Scientist: The target is a DNA mismatch repair protein from Agromyces, possibly a single domain of it: MHASVLARPREEFPAEVRGLRLVAAAPDVWRVTARDGAVLGHIDRTIVDGSPRYRARRRSPGRTTLVELGEFWNGRDAVDVFR

The starting binder is an antibody Fv: VH: EVKLVESGGGLVQPGGSLTLSCATSGFTFSSYHMYWVRQTPEKRLEWVAYINDNGLLKYYSDAVKGRFTISRDNAKNTLFLQMSRLKSEDTAVYYCARLKDPALGYWGQGTSVTVSS VL: DVVMTQTPLSLPVSLGDQASISCRSSQSVLGSDGNNYLHWYLQKPGQSPKLLIYKASTRLSGVPDRFSGSGSGTDFTLKISRVEAEDLGVYFCSQQVRIHSATFGGGTKLEIK

Predicted structure:
Amino acid sequence: MHASVLARPREEFPAEVRGLRLVAAAPDVWRVTARDGAVLGHIDRTIVDGSPRYRARRRSPGRTTLVELGEFWNGRDAVDVFR
Amino acid sequence: EVKLVESGGGLVQPGGSLTLSCATSGFTFSSYHMYWVRQTPEKRLEWVAYINDNGLLKYYSDAVKGRFTISRDNAKNTLFLQMSRLKSEDTAVYYCARLKDPALGYWGQGTSVTVSS
Amino acid sequence: DVVMTQTPLSLPVSLGDQASISCRSSQSVLGSDGNNYLHWYLQKPGQSPKLLIYKASTRLSGVPDRFSGSGSGTDFTLKISRVEAEDLGVYFCSQQVRIHSATFGGGTKLEIK
């Protein structure tokens, strides 16, 4: 599968989310924000052998370096890391 | 063909150290999470450690936390387990394993570690 | 910590018999996605464990249909409808609700009477 044929559309996050806002930032990448607009981190989805996996990450305060918060079978568990 | 080959086991005294290796081939190693699982002389299977694809996320069982370090060299397609302050309870056959999502579908043949005074 | 309890510890059979192995978890292995993260492995003498069934009931490609898994939540069963000599060994159930770790049952040795 190559994105070069057609740009892949951004998708809504494929799980229900309460108390947080998830906004598509790129294909398979969602920005996680609090109700007050603060950016808490990102969730990305990777397909391995036809199965999705979700990775939660955040920036260290004042840096561009990402901290991996965890890897999950499903998106709901990845979101819960930010609660 | 996915292939996992453990090495580095042996006989060691309590309090000693040992480093296990798992040479891999037949898949893109840098794309996969990896595991160490051990089998005790009583034949119980116990998860030991996990490392994600880029090596930045590591988890350990309570039995080994603080004594064992999992690591990987993605350029050499090799997984490692550095063991220190070994106890008799660490005596086991050690397997490296890879997911066949969502289960551990690929296991090596194992390498034997014996901790004996 | 999720404890996996298998029964029986030893299961003597004659070839052609039906066999049934029970696995119970101390906590639900049902993920938030509705999948049961419960798996079955067979370890033949001198070999490493091999995956047979994942997500409680899905056979790995190449596993004969005489193997079937069932159950949900905390109680699971592996059945072998007609035991063959190649089926002998130790069966383990395992949970992997979290991607990073697994816990295993104590094993059930399937052996000839």

Where do they meet?

Colleague: The heavy chain covers the target's strand and loop residues from Val48 to Arg55 and from Glu68 to Trp73. The light chain also meets Trp73 and reaches Asn74 and the helical Arg76 and Asp77. Numbering is sequential along each chain. All structures and binding outcomes here are computed from models, not measured. Each candidate is compared with the parent sequence, the best so far.

Scientist: What does heavy-chain p.Pro102Gln do? That CDR-H3 proline rests against the target's Trp73.

Colleague: Predicted binding is improved, and this becomes the parent sequence. Glutamine keeps the Trp73 contact, while heavy-chain Asp101 trades its salt bridge with the target's Arg53 for hydrogen bonds to Ser51 and Arg53. Removing proline's constraint may let the loop settle differently.

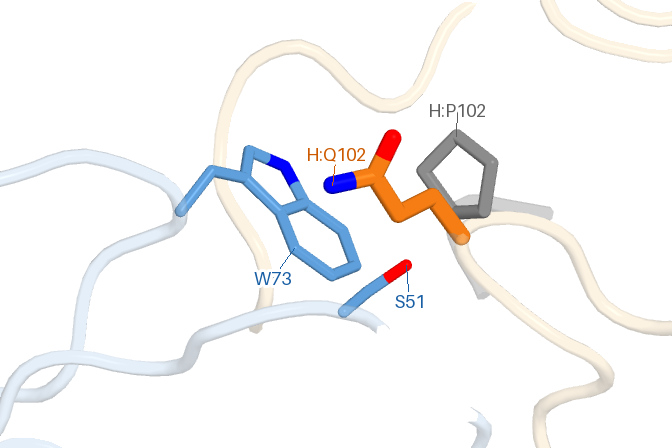
Heavy-chain p.Pro102Gln beside target Ser51 and Trp73, with the old side chain gray, the new one orange and target residues blue. Only one of the repeated predictions is pictured each time, with dashes for its possible hydrogen bonds; the text counts only contacts that most of the models share.

Scientist: And light-chain p.Ser32Asp in CDR-L1? The serine hydrogen-bonds to the target's Asn74 and touches Arg76.

Colleague: It is predicted to be very damaging. Aspartate gains a salt bridge with Arg76 but loses the Asn74 bond and sits near the target's Asp77, where repulsion probably outweighs the gain.

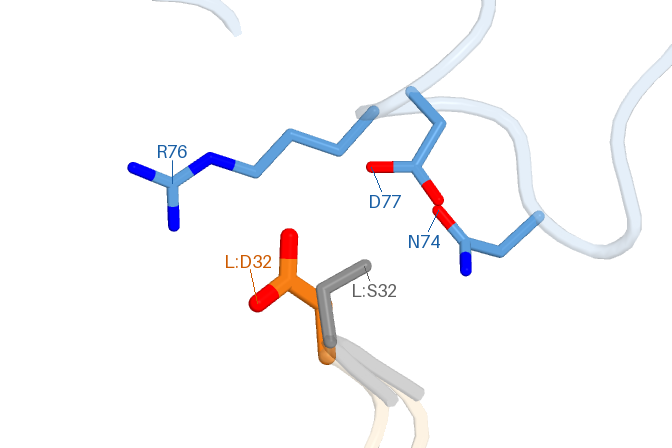
Light-chain p.Ser32Asp with target Asn74, Arg76 and Asp77.

Scientist: What about heavy-chain p.Leu56Asp with light-chain p.Ile99Leu? Leu56, in CDR-H2, lies against the target's Glu68, and Ile99, in CDR-L3, against Glu71 and Trp73.

Colleague: The pair comes out far behind in the prediction, with no reliable binding arrangement to inspect. An acid beside Glu68 could be repelled, but either replacement may be responsible.

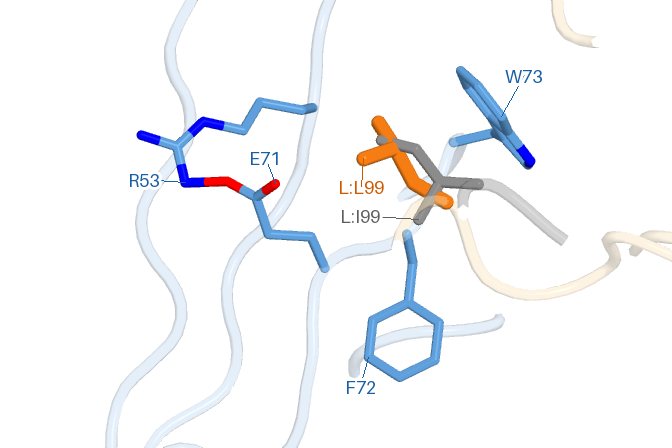
Light-chain p.Ile99Leu with target Arg53, Glu71, Phe72 and Trp73.

Scientist: Take heavy-chain p.Tyr32Leu and p.Asp53Phe. Tyr32, in CDR-H1, touches the target's Val48. Asp53, in CDR-H2, forms a salt bridge with Arg55, though close to Glu71.

Colleague: Predicted binding is greatly reduced. The antibody shifts, Phe53 meets Val48, and Leu32 has no lasting contact. The salt bridge goes, as do heavy-chain Asn52's hydrogen bonds to the target's Glu68 and Glu71. That polar network may help position the antibody.

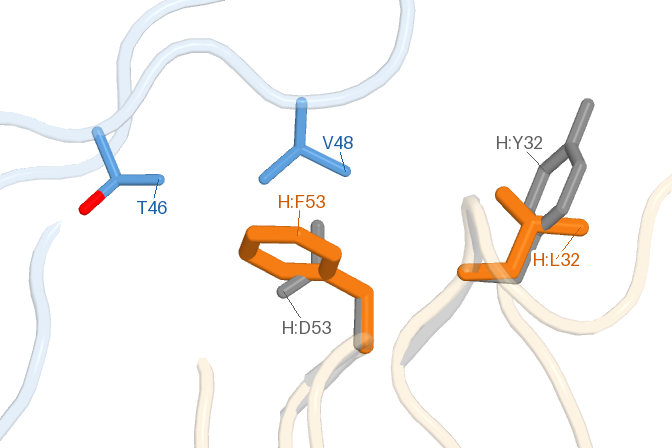
Heavy-chain p.Asp53Phe and p.Tyr32Leu with target Thr46 and Val48, the old binder overlaid on the new pose.

Scientist: Suppose heavy-chain p.Asp53Phe comes with p.Asp101Gly instead? Besides Asp53's bridge, that involves Asp101's hydrogen bonds to the target's Ser51 and Arg53.

Colleague: This candidate is far inferior by the score, and its placement is too uncertain to read contacts. Sharing Phe53 with the previous candidate casts suspicion on that residue, though glycine might also loosen CDR-H3.

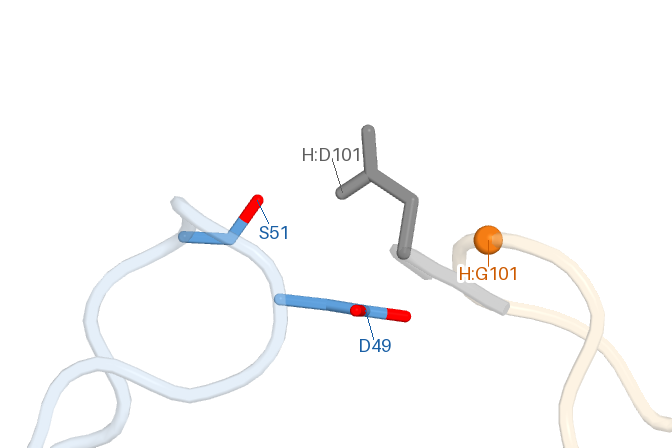
Heavy-chain p.Asp101Gly with target Asp49 and Ser51.

Scientist: How do light-chain p.Val97Ile and p.Ile99Trp fare? Val97's backbone hydrogen-bonds to the target's Trp73, and Ile99 touches Trp73 and Glu71.

Colleague: They are predicted to diminish binding sharply. No dependable pose emerges, so crowding around Trp73 from these particular side chains is only a guess.

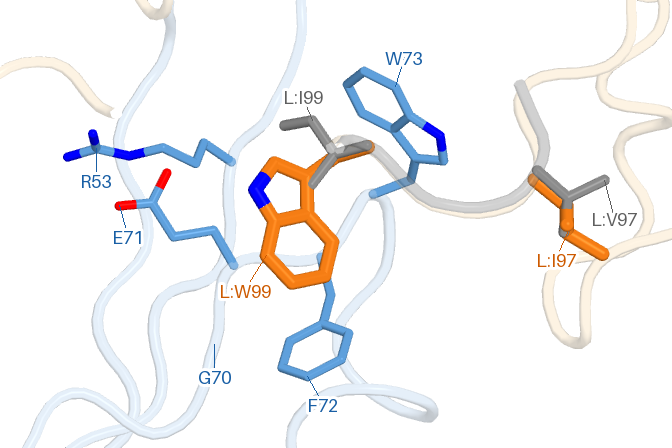
Light-chain p.Ile99Trp and p.Val97Ile with target Arg53, Gly70, Glu71, Phe72 and Trp73.

Scientist: Light-chain Gly31 has no steady contact with the target. What happens with p.Gly31Asn?

Colleague: Predicted binding is essentially unchanged, so the glycine stays. Asparagine hydrogen-bonds to the target's Asn74, but losses elsewhere, including light-chain Ser32's contact with Arg76, may offset that.

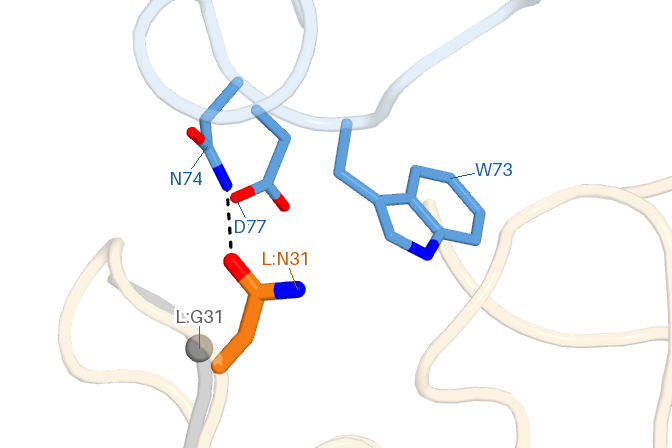
Light-chain p.Gly31Asn with target Trp73, Asn74 and Asp77.

Scientist: And light-chain p.Asp33Thr, where the aspartate lies against the target's Asn74?

Colleague: That comes out behind in the prediction. Threonine still touches Asn74, and the contacts don't explain the decline.

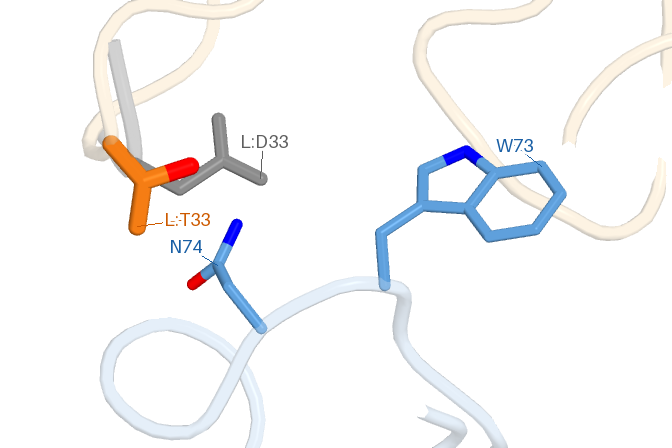
Light-chain p.Asp33Thr with target Trp73 and Asn74.

Scientist: What of heavy-chain p.Tyr32Asn with p.His33Met? Tyr32 touches the target's Val48, while His33 rests against Glu71 and hydrogen-bonds to it.

Colleague: Together they are predicted to be advantageous, and both enter the parent sequence. Asn32 only grazes Val48, but Met33 lies against Val48 and Arg53. Heavy-chain Asp53 switches its salt bridge from the target's Arg55 to Arg53. Flexible methionine may suit the nonpolar stretch of that arginine, although neither replacement is tested alone.

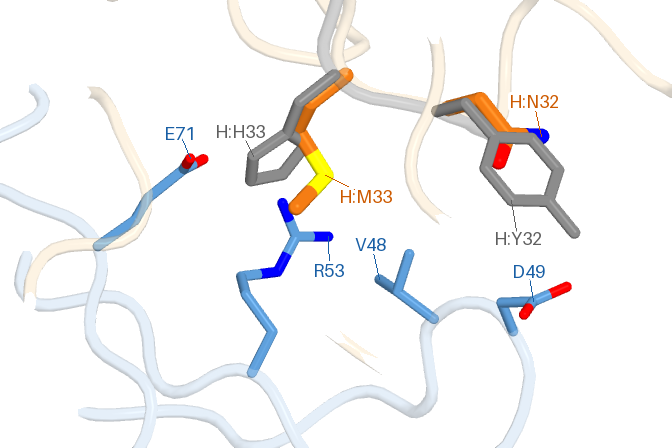
Heavy-chain p.His33Met and p.Tyr32Asn with target Val48, Asp49, Arg53 and Glu71.

Scientist: Heavy-chain Leu99, in CDR-H3, sits against the target's Trp73. What does p.Leu99Arg do?

Colleague: Predicted binding is strongly reduced. Arginine keeps touching Trp73 and hydrogen-bonds to the target's Val48 backbone, but heavy-chain Met33 loses Val48 and Gln102 loses its packing with Ser51. A long, charged side chain probably fits this spot poorly.

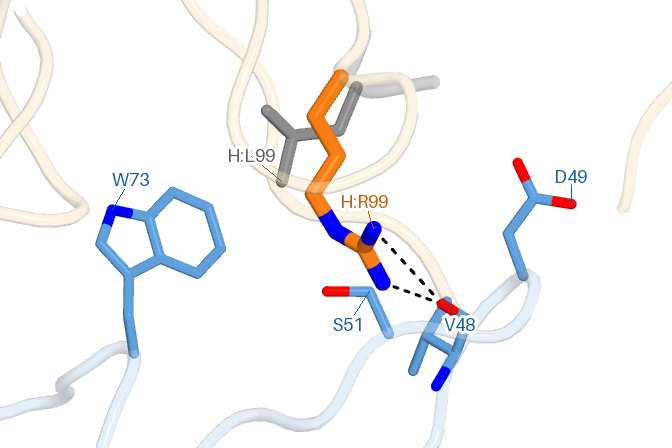
Heavy-chain p.Leu99Arg with target Val48, Asp49, Ser51 and Trp73.

Scientist: And heavy-chain p.Asp101Asn? The aspartate's backbone now hydrogen-bonds to the target's Asp49, with the two acids close together.

Colleague: It is predicted to be tolerated, without a gain, so it isn't kept. The backbone bond survives and the like-charge pairing disappears, suggesting that the charge matters little here.

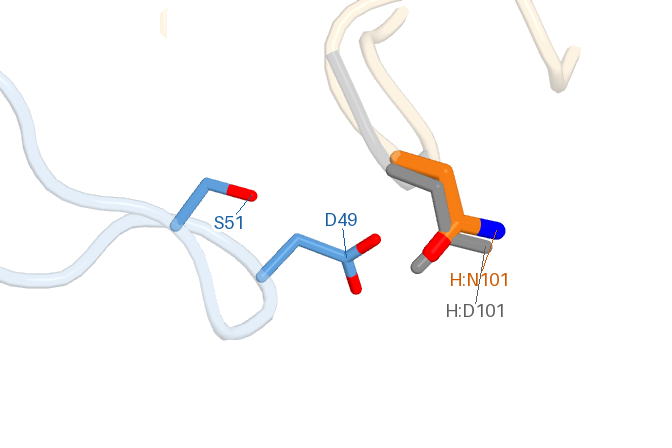
Heavy-chain p.Asp101Asn with target Asp49 and Ser51.

Scientist: Consider heavy-chain p.Leu57Tyr with light-chain p.Asp33Gly. Leu57 spans the target's Glu68, Gly70 and Glu71, and Asp33 touches Asn74.

Colleague: By the score, this candidate is much inferior. Tyr57 hydrogen-bonds to the target's Arg55 instead of covering that strand, heavy-chain Asn52 loses Glu71, and Gly33 hardly reaches Asn74. Lost coverage at either place could be the cause.

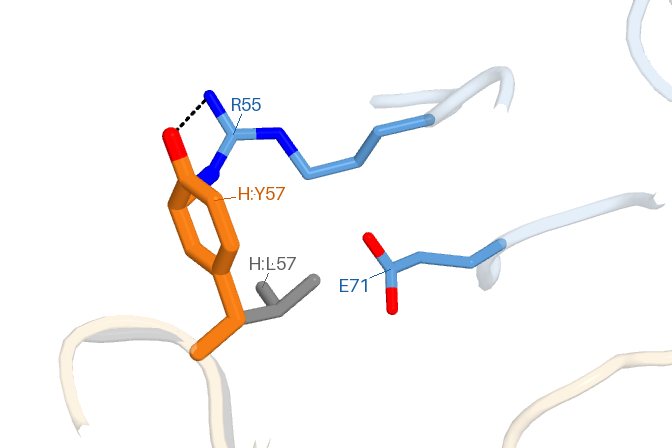
Heavy-chain p.Leu57Tyr with target Arg55 and Glu71, the old binder overlaid on the new pose.

Scientist: How about heavy-chain p.Leu56Lys with light-chain p.Val29Leu? Leu56 touches the target's Glu68, whereas Val29 has no regular contact.

Colleague: They come out about level in the prediction, and neither is retained. Lys56 rests against Glu68 without forming a salt bridge, and Leu29 stays off the interface. Lysine's hydrocarbon stem may simply stand in for leucine.

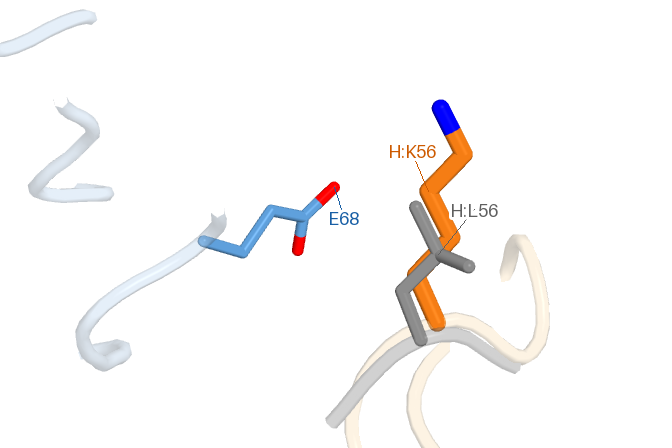
Heavy-chain p.Leu56Lys with target Glu68.

Scientist: And light-chain p.Tyr37Glu with p.Arg98Glu? Tyr37 lies against the target's Trp73, which Arg98 only brushes.

Colleague: The pair is predicted to diminish binding. Both contacts persist, so the cause is unclear. Glutamate may be a poorer partner for tryptophan than an aromatic ring, or the added negative charge may be unwelcome near the target's acids.

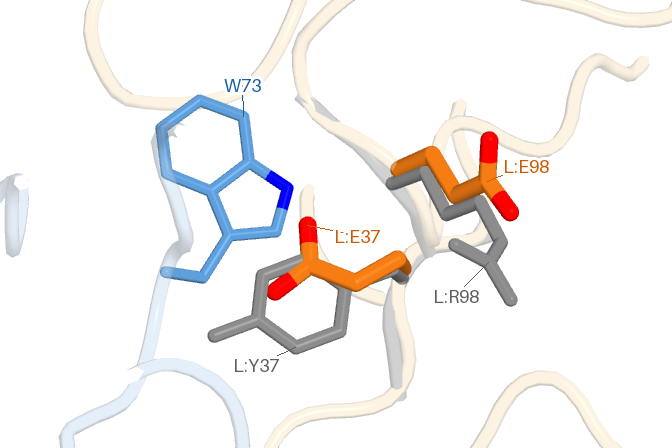
Light-chain p.Tyr37Glu and p.Arg98Glu with target Trp73.

Scientist: What about heavy-chain p.Ser31Lys with light-chain p.Ile99Phe? Ser31 makes no lasting contact, and Ile99 now touches the target's Glu71, Phe72 and Trp73.

Colleague: They are predicted to boost binding, and both join the parent sequence. Lys31 just skims the target's Val48, while Phe99 keeps isoleucine's partners and adds Arg53. Heavy-chain Arg98 and Lys100 also gain packing against the target's Asp49. A phenyl ring plausibly fits well between arginine and the aromatics, though its contribution isn't isolated.

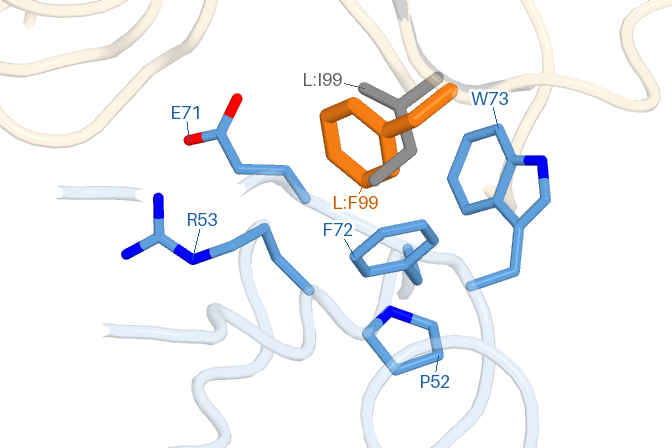
Light-chain p.Ile99Phe with target Pro52, Arg53, Glu71, Phe72 and Trp73.

Scientist: Then heavy-chain p.Met33Lys with p.Gln102Tyr? Met33 rests on the target's Arg53. Gln102 touches Ser51, Pro52 and Trp73, and its backbone hydrogen-bonds to Ser51.

Colleague: The combination is predicted to be highly damaging. Lys33 forms a salt bridge with the target's Glu71, but Tyr102 loses Pro52 and the backbone bond. The bridges from heavy-chain Asp53 to Arg53 and from heavy-chain Arg98 to Asp49 also break, which probably costs more than the new one gives.

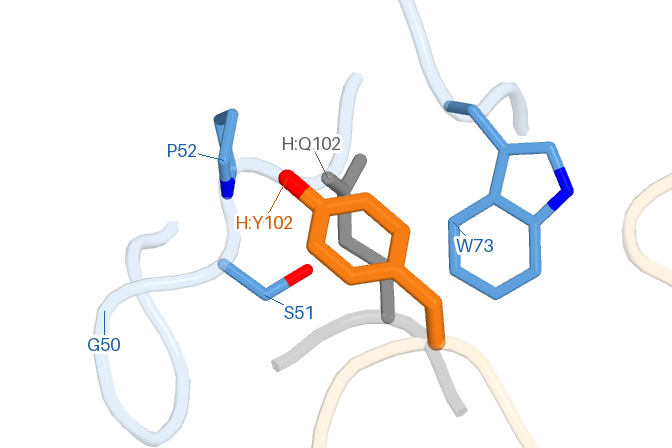
Heavy-chain p.Gln102Tyr with target Gly50, Ser51, Pro52 and Trp73.

Scientist: And heavy-chain p.Asn54Asp with p.Asp101His? Asn54 hydrogen-bonds to the target's Glu68, and Asp101's backbone bonds to Asp49 and Ser51.

Colleague: Predicted binding is reduced. Asp54 gains a salt bridge with the target's Arg55 but sits near Glu68, which loses its hydrogen bonds from heavy-chain positions 52 and 54. His101 keeps a backbone bond to Asp49 but not to Ser51. Repulsion at Glu68 is a plausible cause, though histidine may contribute.

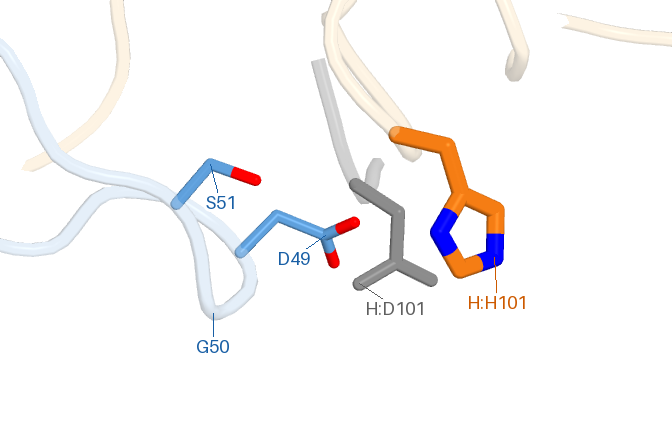
Heavy-chain p.Asp101His with target Asp49, Gly50 and Ser51.

Scientist: Which design is best overall?

Colleague: The one carrying heavy-chain p.Ser31Lys, p.Tyr32Asn, p.His33Met and p.Pro102Gln with light-chain p.Ile99Phe. It is far superior to the start by the score, and its interface is modelled with confidence.

Its sequence is: VH: EVKLVESGGGLVQPGGSLTLSCATSGFTFSKNMMYWVRQTPEKRLEWVAYINDNGLLKYYSDAVKGRFTISRDNAKNTLFLQMSRLKSEDTAVYYCARLKDQALGYWGQGTSVTVSS VL: DVVMTQTPLSLPVSLGDQASISCRSSQSVLGSDGNNYLHWYLQKPGQSPKLLIYKASTRLSGVPDRFSGSGSGTDFTLKISRVEAEDLGVYFCSQQVRFHSATFGGGTKLEIK

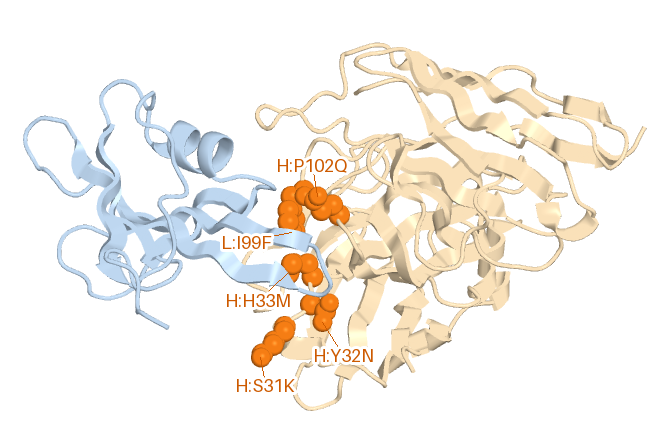
The whole final complex, with the target pale blue, the binder pale orange and side chains that differ from the start as orange spheres.

Scientist: So what does this target want from a binder?

Colleague: The predictions favor surrounding the target's Trp73 with uncharged side chains: heavy-chain Leu99 and Gln102, and light-chain Tyr37, Gln96 and Phe99, with backbone hydrogen bonds from light-chain Gln96 and Val97. The target's Arg53 suits flexible or aromatic packing from heavy-chain Met33 and light-chain Phe99, plus an acid at heavy-chain 53. Its Asp49 pairs with basic heavy-chain Arg98 and Lys100, while heavy-chain 101 works mainly through its backbone.

Around the target's Glu68 and Glu71, they favor neutral hydrogen bonding from heavy-chain Tyr50, Asn52 and Asn54, with Leu57 covering the strand. At Asn74 and Asp77, they favor a small polar light-chain Ser32, with Asp33 beside it.

They disfavor arginine at heavy-chain 99 and new acids facing the target's Glu68 or Asp77. Phenylalanine at heavy-chain 53 and leucine or tryptophan at light-chain 99 are also suspect, though seen only in pairs. Above all, avoid gaining a salt bridge at the expense of the contacts around it.